The target was a DUF4192 domain-containing protein.

Target sequence: MTPTLRVREPQELLALIPFQLGFQPRESVVAVSLREPRHRVGLVMRVDLADLAQPDDGRQLARSMVSHVAADGGHDVVLVVYTDAPVPLARDGDSLAWRAVGHFLGAAETFLGSIDAWVVSETGYSVLGCSDPRCCPPGGRPLTDLLSTIVGAEMVLAGAVVMETRDALAWIPRAPDLDRRRANAAANRSRHQARDGDPAARDRWRQDGFATWRAALDGTLAAASLGRLEAALDDVLVRDAILLSLVPGVGDLPERLLAGSDDLGRAGGVGAQERRRTDAAVGRAMAAIVDPRVGVPPEDDLSSAAQRTLEGIVAHGRRDRQAPALTLLALLTWWRGSAARAGALLERAQACDPRYRLAELLSQALVSGMAPGWVRRPDS

Starting binder sequence: MKELKKELKKYKDEILKKGDGDFEKAFKEALKVLDEIIEKNKDKYKDFYFGLDGLAIILAVFNESKN

Modelled complex:
Amino acid sequence: MTPTLRVREPQELLALIPFQLGFQPRESVVAVSLREPRHRVGLVMRVDLADLAQPDDGRQLARSMVSHVAADGGHDVVLVVYTDAPVPLARDGDSLAWRAVGHFLGAAETFLGSIDAWVVSETGYSVLGCSDPRCCPPGGRPLTDLLSTIVGAEMVLAGAVVMETRDALAWIPRAPDLDRRRANAAANRSRHQARDGDPAARDRWRQDGFATWRAALDGTLAAASLGRLEAALDDVLVRDAILLSLVPGVGDLPERLLAGSDDLGRAGGVGAQERRRTDAAVGRAMAAIVDPRVGVPPEDDLSSAAQRTLEGIVAHGRRDRQAPALTLLALLTWWRGSAARAGALLERAQACDPRYRLAELLSQALVSGMAPGWVRRPDS
Amino acid sequence: MKELKKELKKYKDEILKKGDGDFEKAFKEALKVLDEIIEKNKDKYKDFYFGLDGLAIILAVFNESKN
Repeated sequence: MTPTLRVREPQELLALIPFQLGFQPRESVVAVSLREPRHRVGLVMRVDLADLAQPDDGRQLARSMVSHVAADGGHDVVLVVYTDAPVPLARDGDSLAWRAVGHFLGAAETFLGSIDAWVVSETGYSVLGCSDPRCCPPGGRPLTDLLSTIVGAEMVLAGAVVMETRDALAWIPRAPDLDRRRANAAANRSRHQARDGDPAARDRWRQDGFATWRAALDGTLAAASLGRLEAALDDVLVRDAILLSLVPGVGDLPERLLAGSDDLGRAGGVGAQERRRTDAAVGRAMAAIVDPRVGVPPEDDLSSAAQRTLEGIVAHGRRDRQAPALTLLALLTWWRGSAARAGALLERAQACDPRYRLAELLSQALVSGMAPGWVRRPDS
Repeated sequence: MKELKKELKKYKDEILKKGDGDFEKAFKEALKVLDEIIEKNKDKYKDFYFGLDGLAIILAVFNESKN
């Protein structure tokens, strides 16, 4: 029998949330899916309060959240608004909390059963809109209720860790200064080489970058190699080849993607049939990640090596150059099952480069709590 | 990029209908529609590499609720 989390008291559920997310939420709305029978805790989703409160975009976000709860098999939902801003007892259109909850309630309509809403602040927790001082005293119920829960104690004994902030989930310690200088020099040399207009030289540069990736997975993460990888990730074909290399069963598809390719191949330099075949192969690889029917988890040893390598690139590289590495790390982290960290990494990627296309798109696709295919399989 | 996503979104209902609850069928149809949009607007999208960016566009459209 597979163990499941069952929560009997509101304080037990509220205590569980930071452990499920890996950090203490702030200025956020968390939706907890409760599955029948017995109200088992299912999907836990977190979004920024301000985002859910926005007029049009917030309503769209709410619809996506409700869709994911329904796909999770959730019947009832608990909403928890984390804010230190005052929340009026009566519904108020100027309150971010009330707007955000209102958007979720509107999206849910008759698709879900009961929806309970809570507010948590630095001073206490309370039922949203509750005026009964015996239930919700001024300032709310004491937060120490949450520290003394059975669920909280069990999670700590199991070794669970709650980070102080969401940003801490995306934290990657910087490498020593000498190593960073070595990586930066190698990255600069590699970028200079890539400016050669010769298509054959560009193909060799791509192949060398990808070979550096495979070598890094097999061994020690030398600073110069990490710098070369930072530069190589500027190239979207190398980036895509790196992700493909992590998908089971693809064999030499990453190398085939890079062979004979140049910028003209995407624009018509390579026959249309080969482009369609490559796109189809990438599509099948993506299905292994996202499609619940065929989804698989990443292989443990390979994905751990990939995570260390991508983190190494970030740790050694220039702060303003890390959007590609952070984006791939976010996608891998999400695929491994750590959705909260993936979101934090995508935010960091977008802070590095607000126009980085893949990070922007993955944020849109994943921000509402979409899980990888292997997690969404019925027996997961 | 936003503009390409908006164009693909216009066909979302048709794509999902043809997919008939099957992700791979819906995805293949989305690829076909995306190719047609790019072909009709070659000058606008001449430098577009489909790859992961194209896949991410499709996923973003599939995960949006109807409006």

All structures and binding effects here were computed, and would need experiments to confirm them.

## L52->R and A60->R

We began with two arginine mutations. The binder's L52 lay against target D240, L243 and L358, its backbone hydrogen-bonded to D240, while A60 just grazed L361, Q364 and A365. The predicted consequence for complex formation: a large loss. No reliable pose emerged. Long, charged side chains probably suited these leucine-rich surroundings poorly, though neither mutation could be blamed alone.

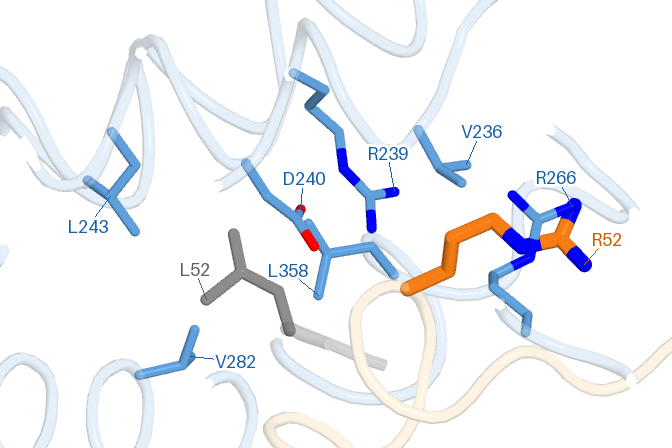
L52->R overlaid on the parent's pose near target D240, L243 and L358, with the old side chain gray, the new orange and target residues blue. In every panel, a dashed line is a polar contact in that particular model; only those that persist from model to model count as bonds in the text.

## K5->Y

In the binder's first helix, K5 hydrogen-bonded to target Q364. All told, the tyrosine variant was predicted to bind more strongly, and it became the parent sequence. Y5 kept that bond and added packing against target L361, suggesting that a ring with a polar tip served both neighbours. The pose also shifted, bringing binder F23 onto target P292, and binder E24 near D291 and R293.

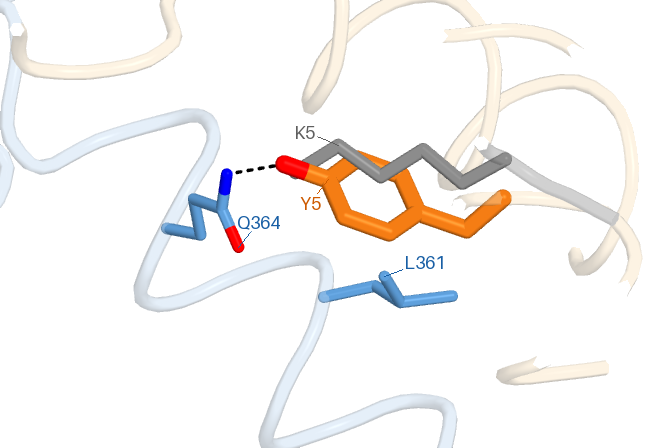
K5->Y beside target L361 and Q364.

## F50->R

The binder's loop residue F50 only brushed target V282 and G283. Engineered into the parent sequence, arginine greatly loosened predicted binding. It formed a salt bridge with target D279 but sat near the positive R275, and binder Y5, L52 and L55 each lost some packing. Those costs plausibly outweighed the bridge.

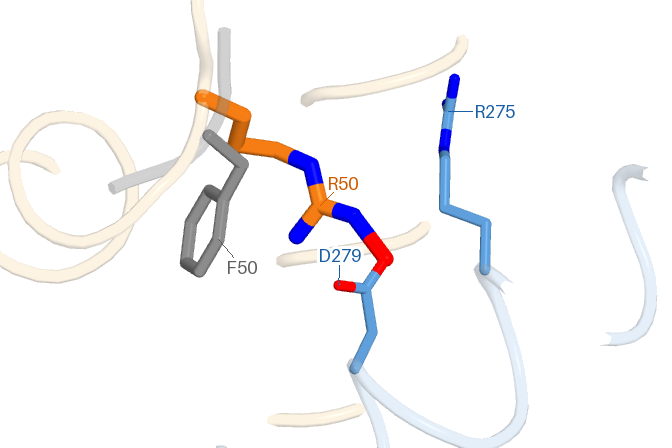
F50->R near target R275 and D279, with the old binder overlaid on the new pose.

## A60->E

By now A60, in the binder's third helix, rested against target L361 and Q364. The computed effect of glutamate on complex formation: a large loss. The binder could not be placed with confidence, perhaps because this spot had little room for a larger, charged group.

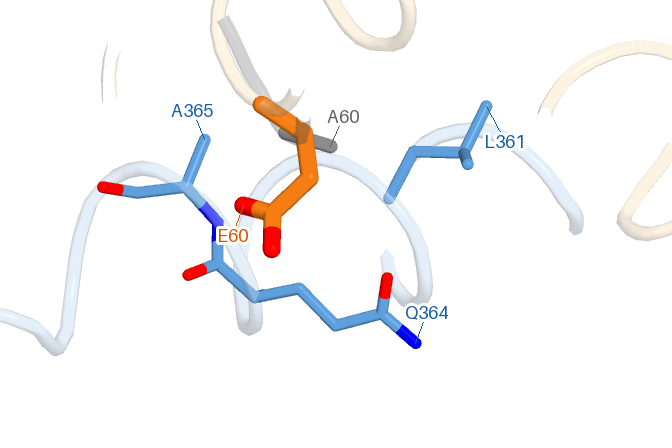
A60->E with target L361, Q364 and A365.

## Y49->E

The binder's loop residue Y49 touched target V236, L237 and L264, and both packed against and hydrogen-bonded to D240. Overall, the glutamate variant was predicted to bind far more weakly. Again there was no trustworthy pose. Losing the ring and setting an acid beside D240 probably both hurt.

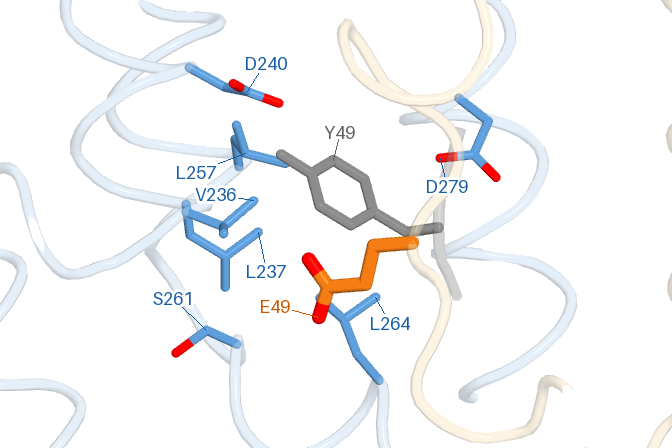
Y49->E overlaid on the parent's pose near target V236, L237, D240 and L264.

## M1->I

At the binder's N-terminus, M1 leaned on target R357, L358 and L361. Placed in the parent sequence, isoleucine roughly preserved predicted binding and was not kept. It touched only R357, so the leucine contacts from this position apparently mattered little.

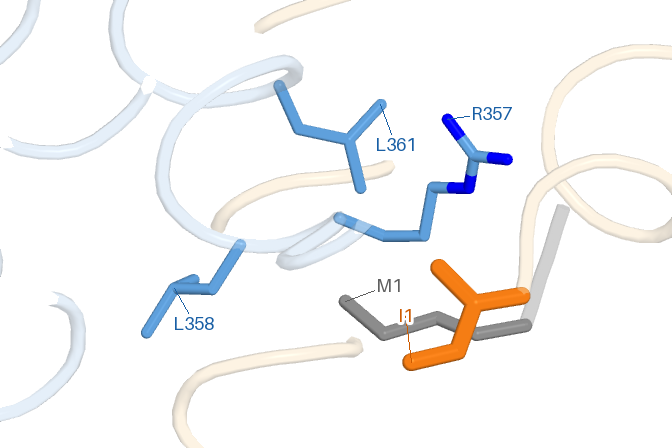
M1->I beside target R357, L358 and L361.

## E24->V and N63->T

In the binder's second helix, E24 formed a salt bridge with target R293 but lay near the acidic D291. In its third, N63 touched target A365 and M370 and hydrogen-bonded to S368. The pair's predicted consequence for the complex: a loss. V24 packed against D291 without the bridge, and T63 kept the packing without the hydrogen bond. Either missing polar contact could have been responsible.

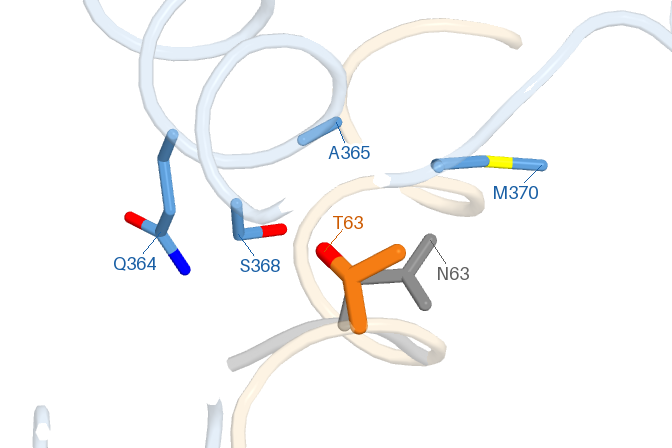
N63->T among target A365, S368 and M370.

## K2->E and Y49->H

K2, in the binder's first helix, scarcely reached target R357, while Y49 still lay among target V236, L237, D240 and L264. All told, this variant bound more strongly in the prediction, and both mutations joined the parent sequence. E2 formed a salt bridge with R357. H49 kept the D240 hydrogen bond and touched L237, D240 and target L257. The charge reversal may have helped while histidine preserved a polar ring, but neither mutation was tested alone.

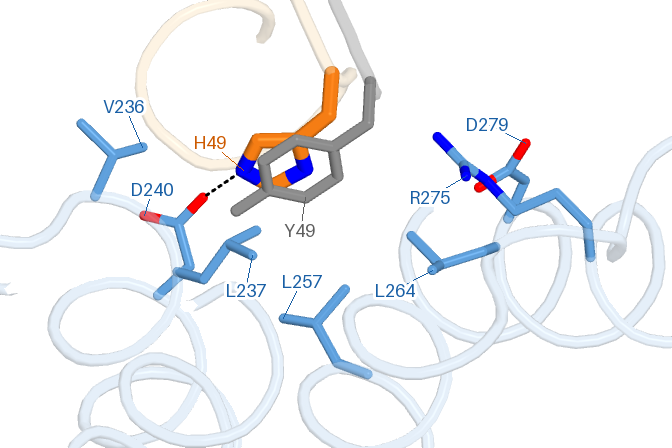
Y49->H near target L237, D240 and L257.

## G51->Y and N67->Y

Both positions lay in binder loops: G51 lightly touched target D240, V282 and M286, and N67 had no lasting contact. Built into the parent sequence, the tyrosines sharply loosened modelled binding. Y67 remained unengaged. Y51 packed against target L257, D279 and V282 and hydrogen-bonded to D279, but the pose moved and binder Y5 lost its hold on L361 and Q364. Bulk at position 51 may have pushed the binder out of place.

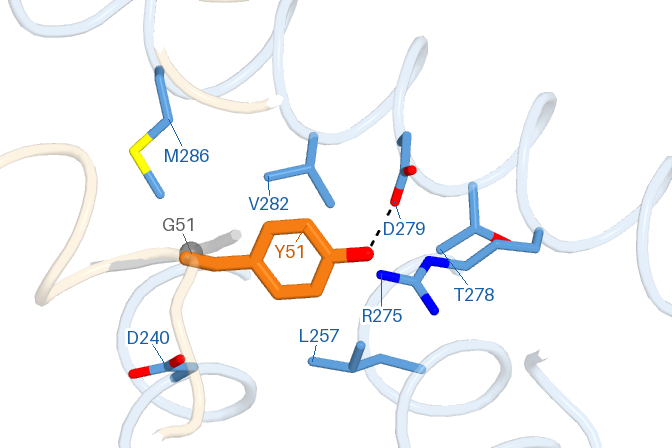
G51->Y among target L257, D279 and V282.

## D53->E and N63->K

In the binder's third helix, D53 made a salt bridge with target R239, and N63 now rested on A365. The computed result of these mutations for complex formation: a large loss. Both contacts survived, although binder F23 left target M370 and binder H49 left L257. Such modest changes did not explain the size of the drop.

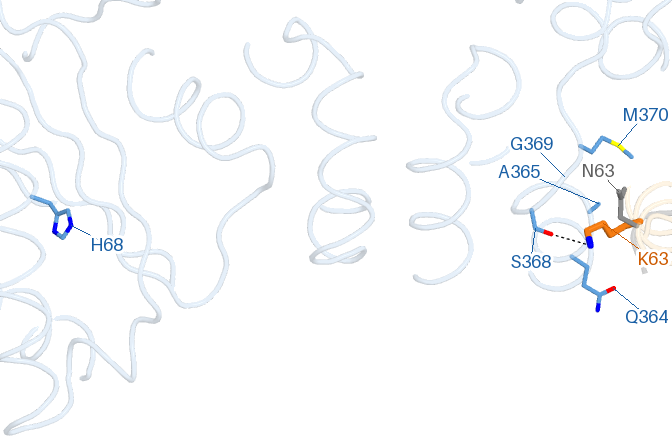
N63->K near target A365, S368 and M370.

## S65->N

Near the binder's C-terminus, S65 had no stable partner. On balance, the asparagine variant was predicted to bind about the same, and the parent sequence stayed. N65 reached target S64, a contact that seemingly added little.

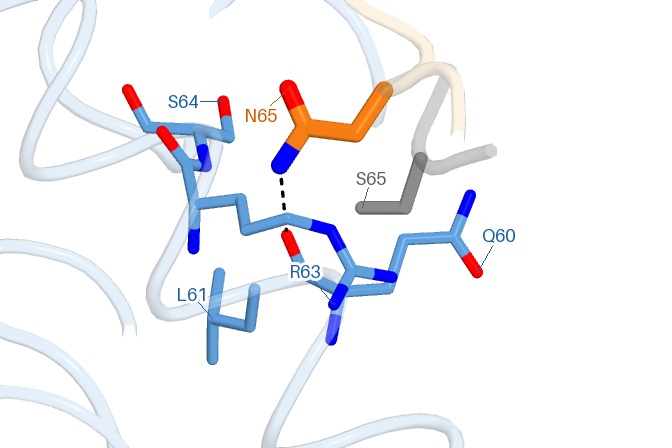
S65->N near target R63 and S64.

## E24->S

Here we returned to binder E24, paired with target R293 but close to the like charge of D291. Introduced into the parent sequence, serine tightened predicted binding and was kept. S24 hydrogen-bonded to D291 and still touched R293. Elsewhere, binder F27 gained target V290, while binder H49 lost its D240 bond and L257 contact. Turning repulsion into a hydrogen bond, which valine's side chain could not do, probably repaid the lost salt bridge.

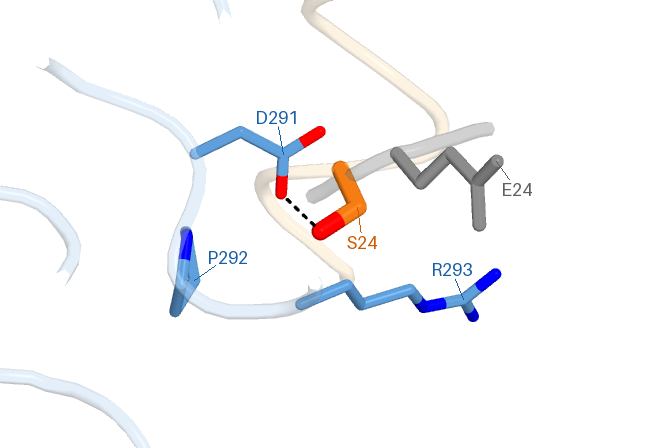
E24->S beside target D291, P292 and R293.

## K10->E

K10, in the binder's first helix, made no persistent target contact. The predicted consequence of reversing its charge: essentially no difference, and the mutation was dropped. Binder H49 regained target L257, but E10 found no partner, which likely explained the indifference.

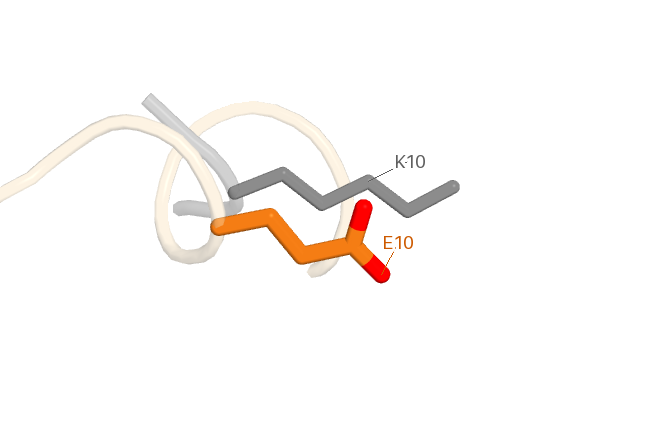
K10->E, with no target residue near enough to draw.

## What the predictions favored

The best design carried K2->E, K5->Y, E24->S and Y49->H. It was predicted to bind far better than the starting binder, with a confidently modelled interface.

Final binder sequence: MEELYKELKKYKDEILKKGDGDFSKAFKEALKVLDEIIEKNKDKYKDFHFGLDGLAIILAVFNESKN

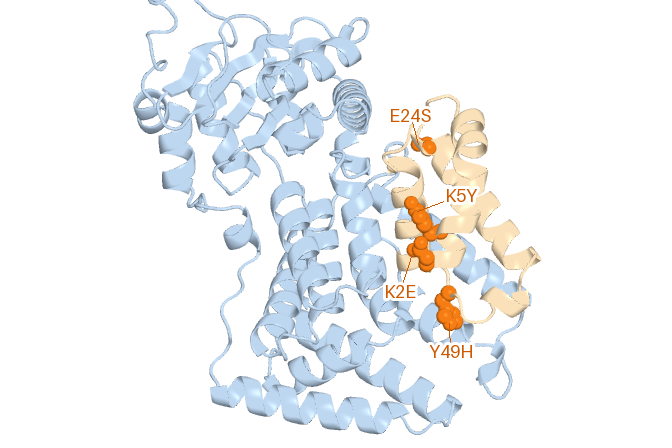
The final complex, with the target pale blue, the binder pale orange and mutated side chains as orange spheres.

So what did this target want? The predictions favored a hydrophobic centre. Binder L52 met target L243, L331 and L358, binder A56 and A60 sat against L361, and binder F23, F27, F50, L55 and L59 covered the surface around M286, V290 and M370.

Around that centre, they favored matched polar groups on the binder: acids at 2, 22 and 53 facing target R357, R293 and R239, tyrosine at 5 for L361 and Q364, a small neutral hydrogen-bond donor at 24 for D291, and a polar ring at 49.

They disfavored glutamate at binder positions 49 and 60, and arginine at 50. Keeping L52, G51, D53 and N63 also looked prudent, although that evidence came only from paired mutations.